Reshaping a nanobody against an FMN-binding protein

The target is a pyridoxamine 5'-phosphate oxidase-related, FMN-binding protein from Actinomycetes, or possibly one domain of it: MTTTRDEPHGKLPADHIAFLSGRRLGHLVTLRPNGWPHISNVLYHVDADQPIIRISVTDDRVKVRNLRQDPRAVLHVDGPDGWTWLAAEGIAELSPVAAQPDDPTVDELAEIYRSIRGEDHPDWSEFRTAMVAEKRLVLRIHIRRTYGLLRR

The starting binder is a nanobody: QVQLQESGGGLVQAGESLRLSCAASGGISSRFVMGWFRQAPGKEREFVASISQFLGLTYAMDFVKGRFTISRDNSKNTLYLQMNSLKPEDTAVYYCAAAKYWDVIGEEEEYDYWGQGTQVTVSS

Folding the sequences together gives this model.
Amino acid sequence: MTTTRDEPHGKLPADHIAFLSGRRLGHLVTLRPNGWPHISNVLYHVDADQPIIRISVTDDRVKVRNLRQDPRAVLHVDGPDGWTWLAAEGIAELSPVAAQPDDPTVDELAEIYRSIRGEDHPDWSEFRTAMVAEKRLVLRIHIRRTYGLLRR
Amino acid sequence: QVQLQESGGGLVQAGESLRLSCAASGGISSRFVMGWFRQAPGKEREFVASISQFLGLTYAMDFVKGRFTISRDNSKNTLYLQMNSLKPEDTAVYYCAAAKYWDVIGEEEEYDYWGQGTQVTVSS
Repeated sequence: MTTTRDEPHGKLPADHIAFLSGRRLGHLVTLRPNGWPHISNVLYHVDADQPIIRISVTDDRVKVRNLRQDPRAVLHVDGPDGWTWLAAEGIAELSPVAAQPDDPTVDELAEIYRSIRGEDHPDWSEFRTAMVAEKRLVLRIHIRRTYGLLRR
Repeated sequence: QVQLQESGGGLVQAGESLRLSCAASGGISSRFVMGWFRQAPGKEREFVASISQFLGLTYAMDFVKGRFTISRDNSKNTLYLQMNSLKPEDTAVYYCAAAKYWDVIGEEEEYDYWGQGTQVTVSS
């Protein structure tokens, strides 16, 4: 028997979510068609109250191609002291590619940018145009489990 | 076409400083990430530091923390690496690189354009 409607969904340790939301840099692991992992640095955002990792990516990257074939992903995040770390395992969802400056994909990309930078872009019109020109999309990882070593 | 040319390398004694420059031409924009890599004899090329003007962020490896400062002058299309308190372990060919995507960090394969490199030699 697998998970049913009667089982809890998406509950993750609050300290694990807090650890993720306090960082911006991680190592994203995706699966190549031959089964070998692909690992890349990513800037990401996680709201403290949501188990979803959001990443701005371009449509032509290896990580995107991998996730279109196999949506399993792991984000590994280091802590500040070199001993602590966390892995967030989940299922990826890809937004539509940004097509117009005012579409919902670009709205979400702008929110990710603001969260990572910590302030508004100095020219949102330029930002929105660039997202379309770069063929950007949102990579969402719906977190299913976390594991690691947190310092207490 | 984007072209990168490093300068400012040379021979210095341990504890001294150098400033590397990288002149960029051929249509580089503020959305490009620019960075420095280095390759010591017998070792693989490694990331040193990068700057993303689009995000307003810089990144640097721990082994250069507090000693190296990356900066960019958009009016001159020039990237700098200020290297203070140099150690013999910093001896390497230093490469300037640029990536067209603003969210690139330190992954060598994500950088699209490369300079020829400049030698830095730090004697003990």

The target site spans helices (including Y113, I116, R117, F127 and E134), strands (including N41, L43, T58 and R136) and loops (R24, R61, H121). Numbering is sequential along each chain, with no antibody scheme. Every structure and outcome here is computed, not measured.

Each round makes replacements in the reference, the best binder so far. The first reference is the starting nanobody, which has no reliably modelled pose.

Round 1. Should we worry that F to Y at position 54, in CDR2, harms binding?

Result: No, predicted binding improves, and Y54 is kept. The binder now docks, with Y54 against target Y113, H121 and F127 and its backbone hydrogen-bonded to Y113 and R117. Its side chain also hydrogen-bonds to target H121 and E126, which phenylalanine cannot do.

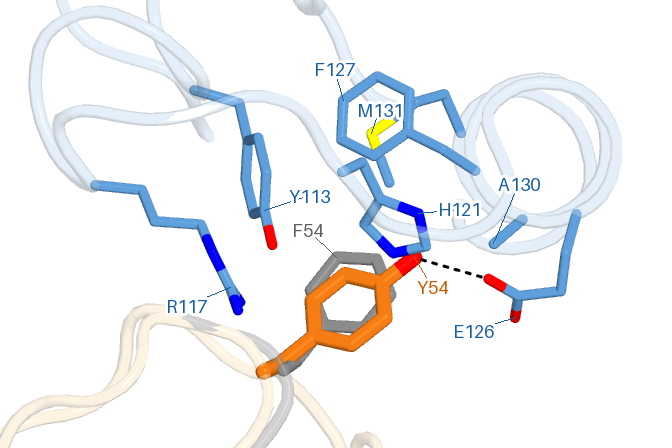
F to Y at position 54 near target Y113, H121 and E126, with the old side chain gray, the new orange and the target blue. Dashes in these pictures mark polar contacts in a single prediction; the text counts only contacts that most of the models share.

Round 2. Do Y to F at position 59 (CDR2) and E to D at position 107 (CDR3) improve predicted affinity?

Result: Yes, and both carry forward. F59 rests on target L43, which Y59 only grazed. The shorter D107 leaves target S40 but adds a hydrogen bond to N41. Either change could be responsible.

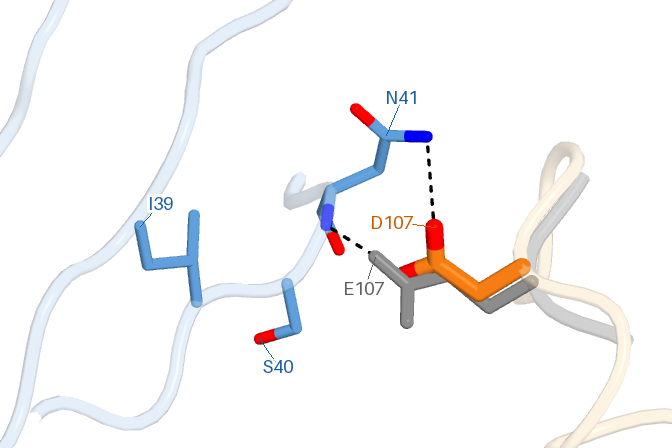
E to D at position 107, beside target S40 and N41.

Round 3. True or false: Y to W at position 54 with F to W at position 59 weakens binding.

Result: False, the modelled binding strengthens, and both stay. W54 keeps its backbone bonds and trades side-chain hydrogen bonds for packing on target E126 and A130. W59 still covers target L43. Broader rings may outweigh the losses, which include binder R31's salt bridge to target E126.

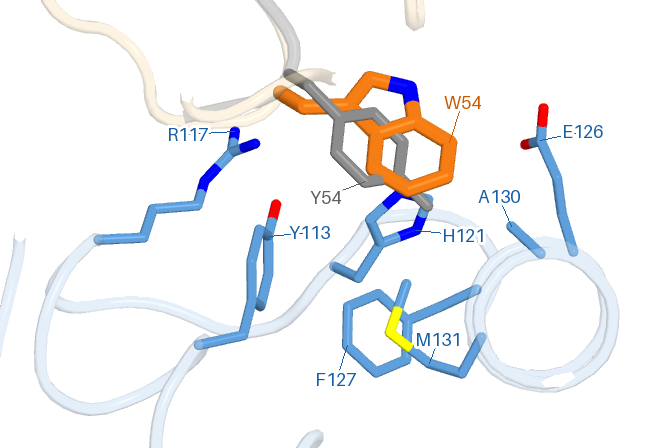
Y to W at position 54, among target H121, E126, F127 and A130.

Round 4. Is L to E at position 55 cause for concern?

Result: Yes, predicted binding falls sharply, so the reference stands. L55 lay against target Y113, whereas E55 finds no lasting partner, and neighbouring W54 loses both backbone bonds. A charge probably suits this hydrophobic spot poorly.

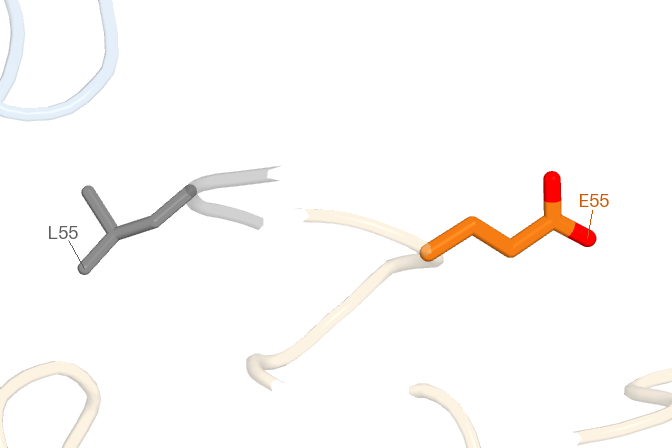
L to E at position 55, with the old binder laid onto the new pose and no target residue near enough to draw.

Round 5. Do W to F at position 54 and W to Y at position 102 (CDR3) raise affinity?

Result: No, computed affinity is much poorer, and neither is kept. F54 loses the backbone bond to target R117 and the packing on E126 and A130. Y102 lacks tryptophan's contact with target Y113 and hydrogen bond to E134. This round cannot apportion blame.

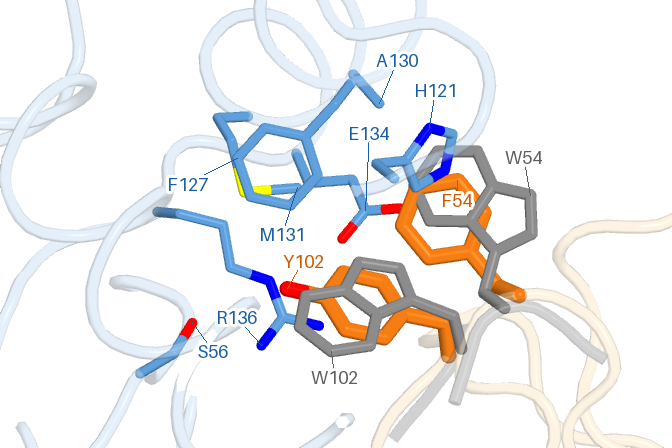
W to F at position 54 and W to Y at position 102, near target F127, M131 and E134.

Round 6. True or false: Y to N at position 101 makes a weaker binder.

Result: True, it is predicted to be weaker and is dropped. Y101 lay across target T58 and E134, which the small asparagine merely brushes, and binder W102 loses its bond to E134. The ring seems to supply useful surface.

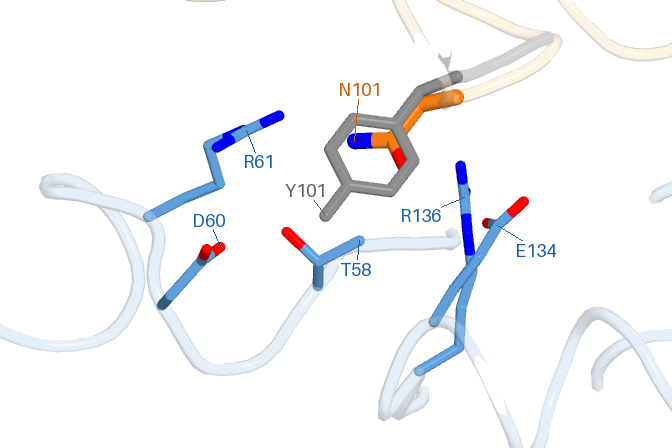
Y to N at position 101, near target T58, R61 and E134.

Round 7. Might Y to R at position 101 with D to Q at position 103 spoil binding?

Result: Yes, expected binding is far worse, and both are discarded. R101 swaps ring packing for a hydrogen bond to target T58 and a salt bridge to D60, but sits near the positive R61. Neutral Q103 exchanges a salt bridge with target R136 for hydrogen bonds to S56 and R136. Repulsion and the lost charge pair may both matter.

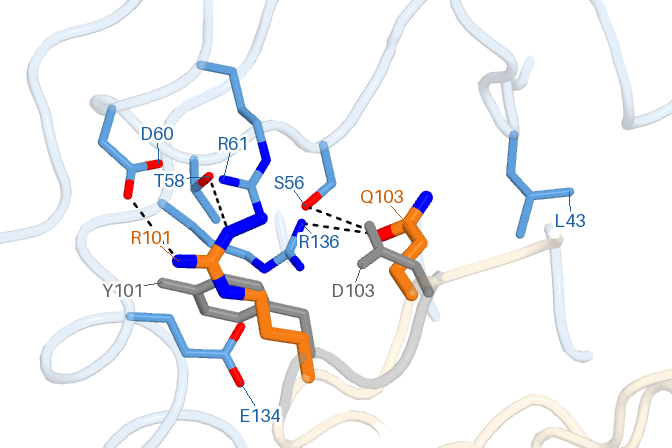
Y to R at position 101 and D to Q at position 103, near target D60, R61 and R136.

Round 8. Do L to Y at position 57 and D to Q at position 103 beat the reference?

Result: No, predicted affinity drops steeply, and the reference holds. Y57 gives up leucine's packing on target R24 and only skims I116. Q103 again forfeits the salt bridge to target R136, a plausible common cause with round 7, though never tested alone.

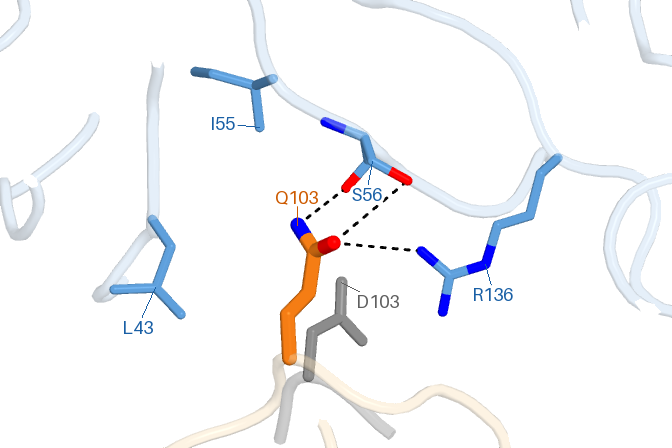
D to Q at position 103, beside target S56 and R136.

Round 9. True or false: W to Y at position 102 with E to R at position 110 (CDR3) loosens binding.

Result: False, computed binding tightens, and both enter the reference. Y102 loses the hydrogen bond to target E134 but adds F127 to its packing on Y113, M131 and R136. This points toward F54 as the trouble in round 5. R110 turns a salt bridge with target R61 into packing between like charges, so the contacts do not readily explain the gain.

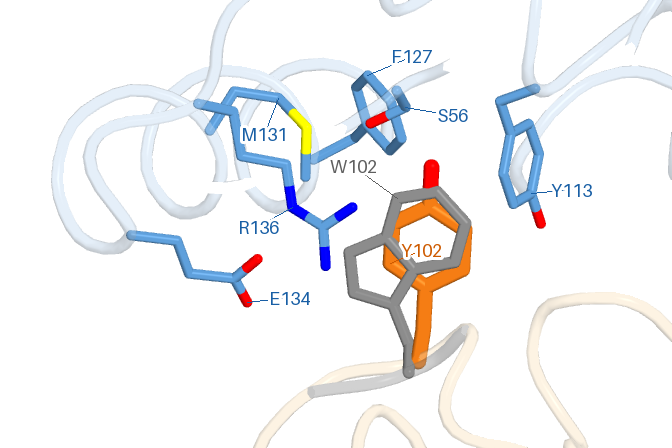
W to Y at position 102, among target Y113, F127, M131 and R136.

Round 10. Should L to W at position 55 with Y to P at position 101 worry us?

Result: Yes, modelled binding suffers badly, and neither stays. W55 keeps leucine's contacts with target Y113 and I116 and reaches L43 and R117, but the pose moves, and binder W59 and I105 leave L43. P101 loses target T58 and scarcely meets E134. Crowding at 55 or the missing aromatic ring could be responsible.

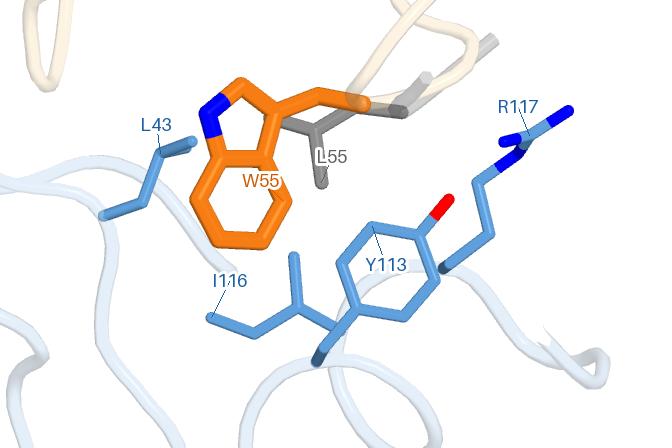
L to W at position 55, near target L43, Y113 and I116.

Round 11. Do D to F at position 103 and R to W at position 110 give better affinity?

Result: No, predicted affinity is far poorer, and both are dropped. No dependable pose emerges. D103 paired with target R136 and R110 lay against R61; phenylalanine cannot replace that salt bridge, which may contribute.

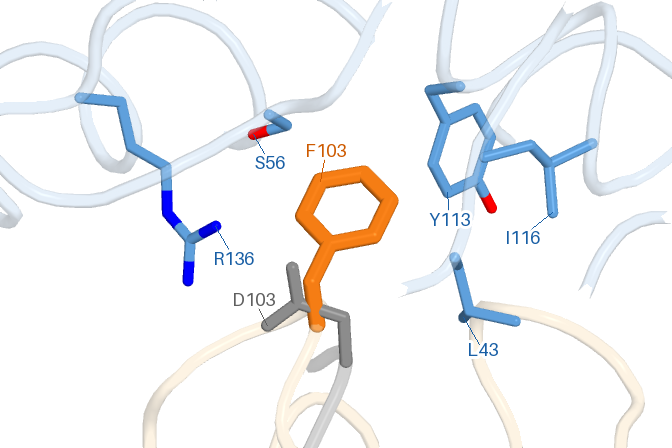
D to F at position 103, near target L43, S56 and R136.

Round 12. True or false: Y to R at position 101 with Y to T at position 102 weakens binding.

Result: True, binding is expected to be much weaker, so both tyrosines remain. The binder no longer docks convincingly, perhaps because it loses adjacent rings that covered target T58, Y113, F127 and M131.

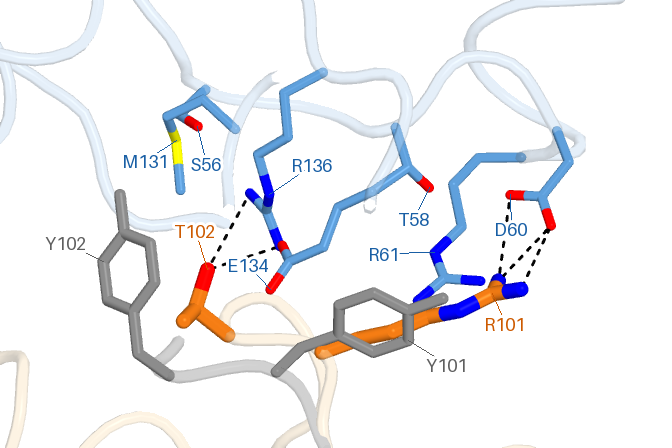
Y to R at position 101 and Y to T at position 102, near target T58, M131 and E134.

Round 13. Do W to F at position 54 and L to I at position 55 put binding at risk?

Result: Yes, the prediction is far worse, with no trustworthy pose, and the reference is unchanged. Both original residues leaned on target Y113. F54 has fared poorly before, though isoleucine's branching near the backbone could also disturb the fit.

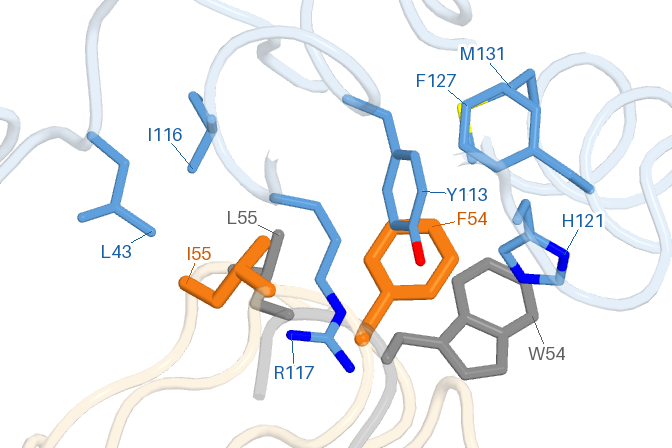
W to F at position 54 and L to I at position 55, near target Y113, I116 and F127.

Round 14. Does L to S at position 55 increase affinity?

Result: No, computed affinity falls greatly, and L55 stays. The pose becomes uncertain. Small, polar serine presumably cannot cover target Y113 and I116 as leucine does.

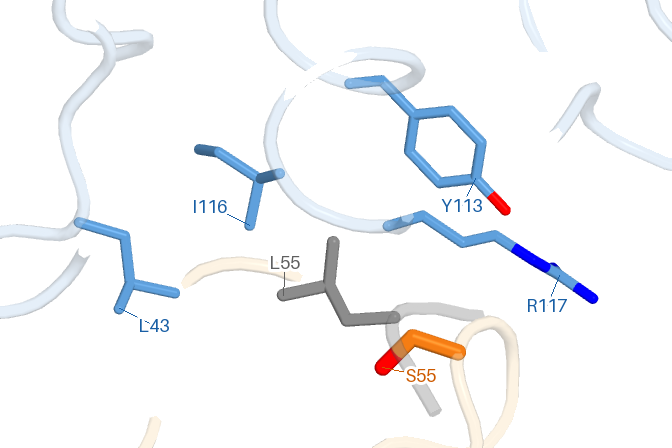
L to S at position 55, laid onto the earlier pose near target Y113 and I116.

Round 15. True or false: Y to D at position 101 with I to Y at position 105 makes binding weaker.

Result: True, it is predicted to be far weaker, without a reliable pose, and both are rejected. D101 would put an acid near target E134, where a ring used to pack, and Y105 may be too bulky for isoleucine's place on target L43.

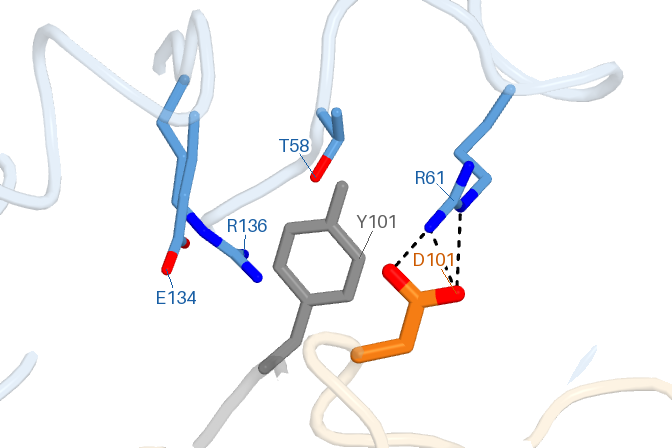
Y to D at position 101, near target T58, R61 and E134.

The best design is that of round 9, with W54, W59, Y102, D107 and R110. It has a confidently modelled interface and far better predicted binding than the start: QVQLQESGGGLVQAGESLRLSCAASGGISSRFVMGWFRQAPGKEREFVASISQWLGLTWAMDFVKGRFTISRDNSKNTLYLQMNSLKPEDTAVYYCAAAKYYDVIGDEERYDYWGQGTQVTVSS

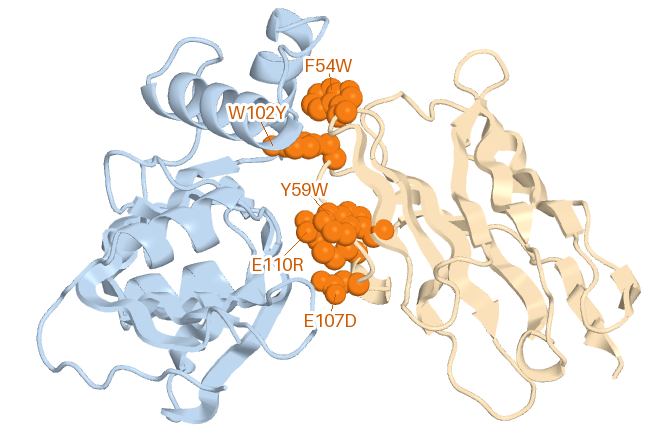
The final complex, with the target pale blue, the binder pale orange and side chains that differ from the start as orange spheres.

The predictions favor an interface carried by CDR2 and CDR3. Binder position 54 wants tryptophan or tyrosine against target H121 and F127, with backbone bonds to Y113 and R117. Position 55 wants leucine on target Y113 and I116, and position 101 tyrosine over T58 and E134.

With less certainty, since these positions changed only alongside others, they favor an aromatic residue at 102 against target M131, aspartate at 103 facing R136, leucine at 57 on R24, and hydrophobic residues at 59 and 105 on L43. Binder R31, never varied, pairs with target E134.

They argue against phenylalanine at 54, polar or charged residues at 55, loss of the aromatic ring at 101, and removal of the negative charge at 103.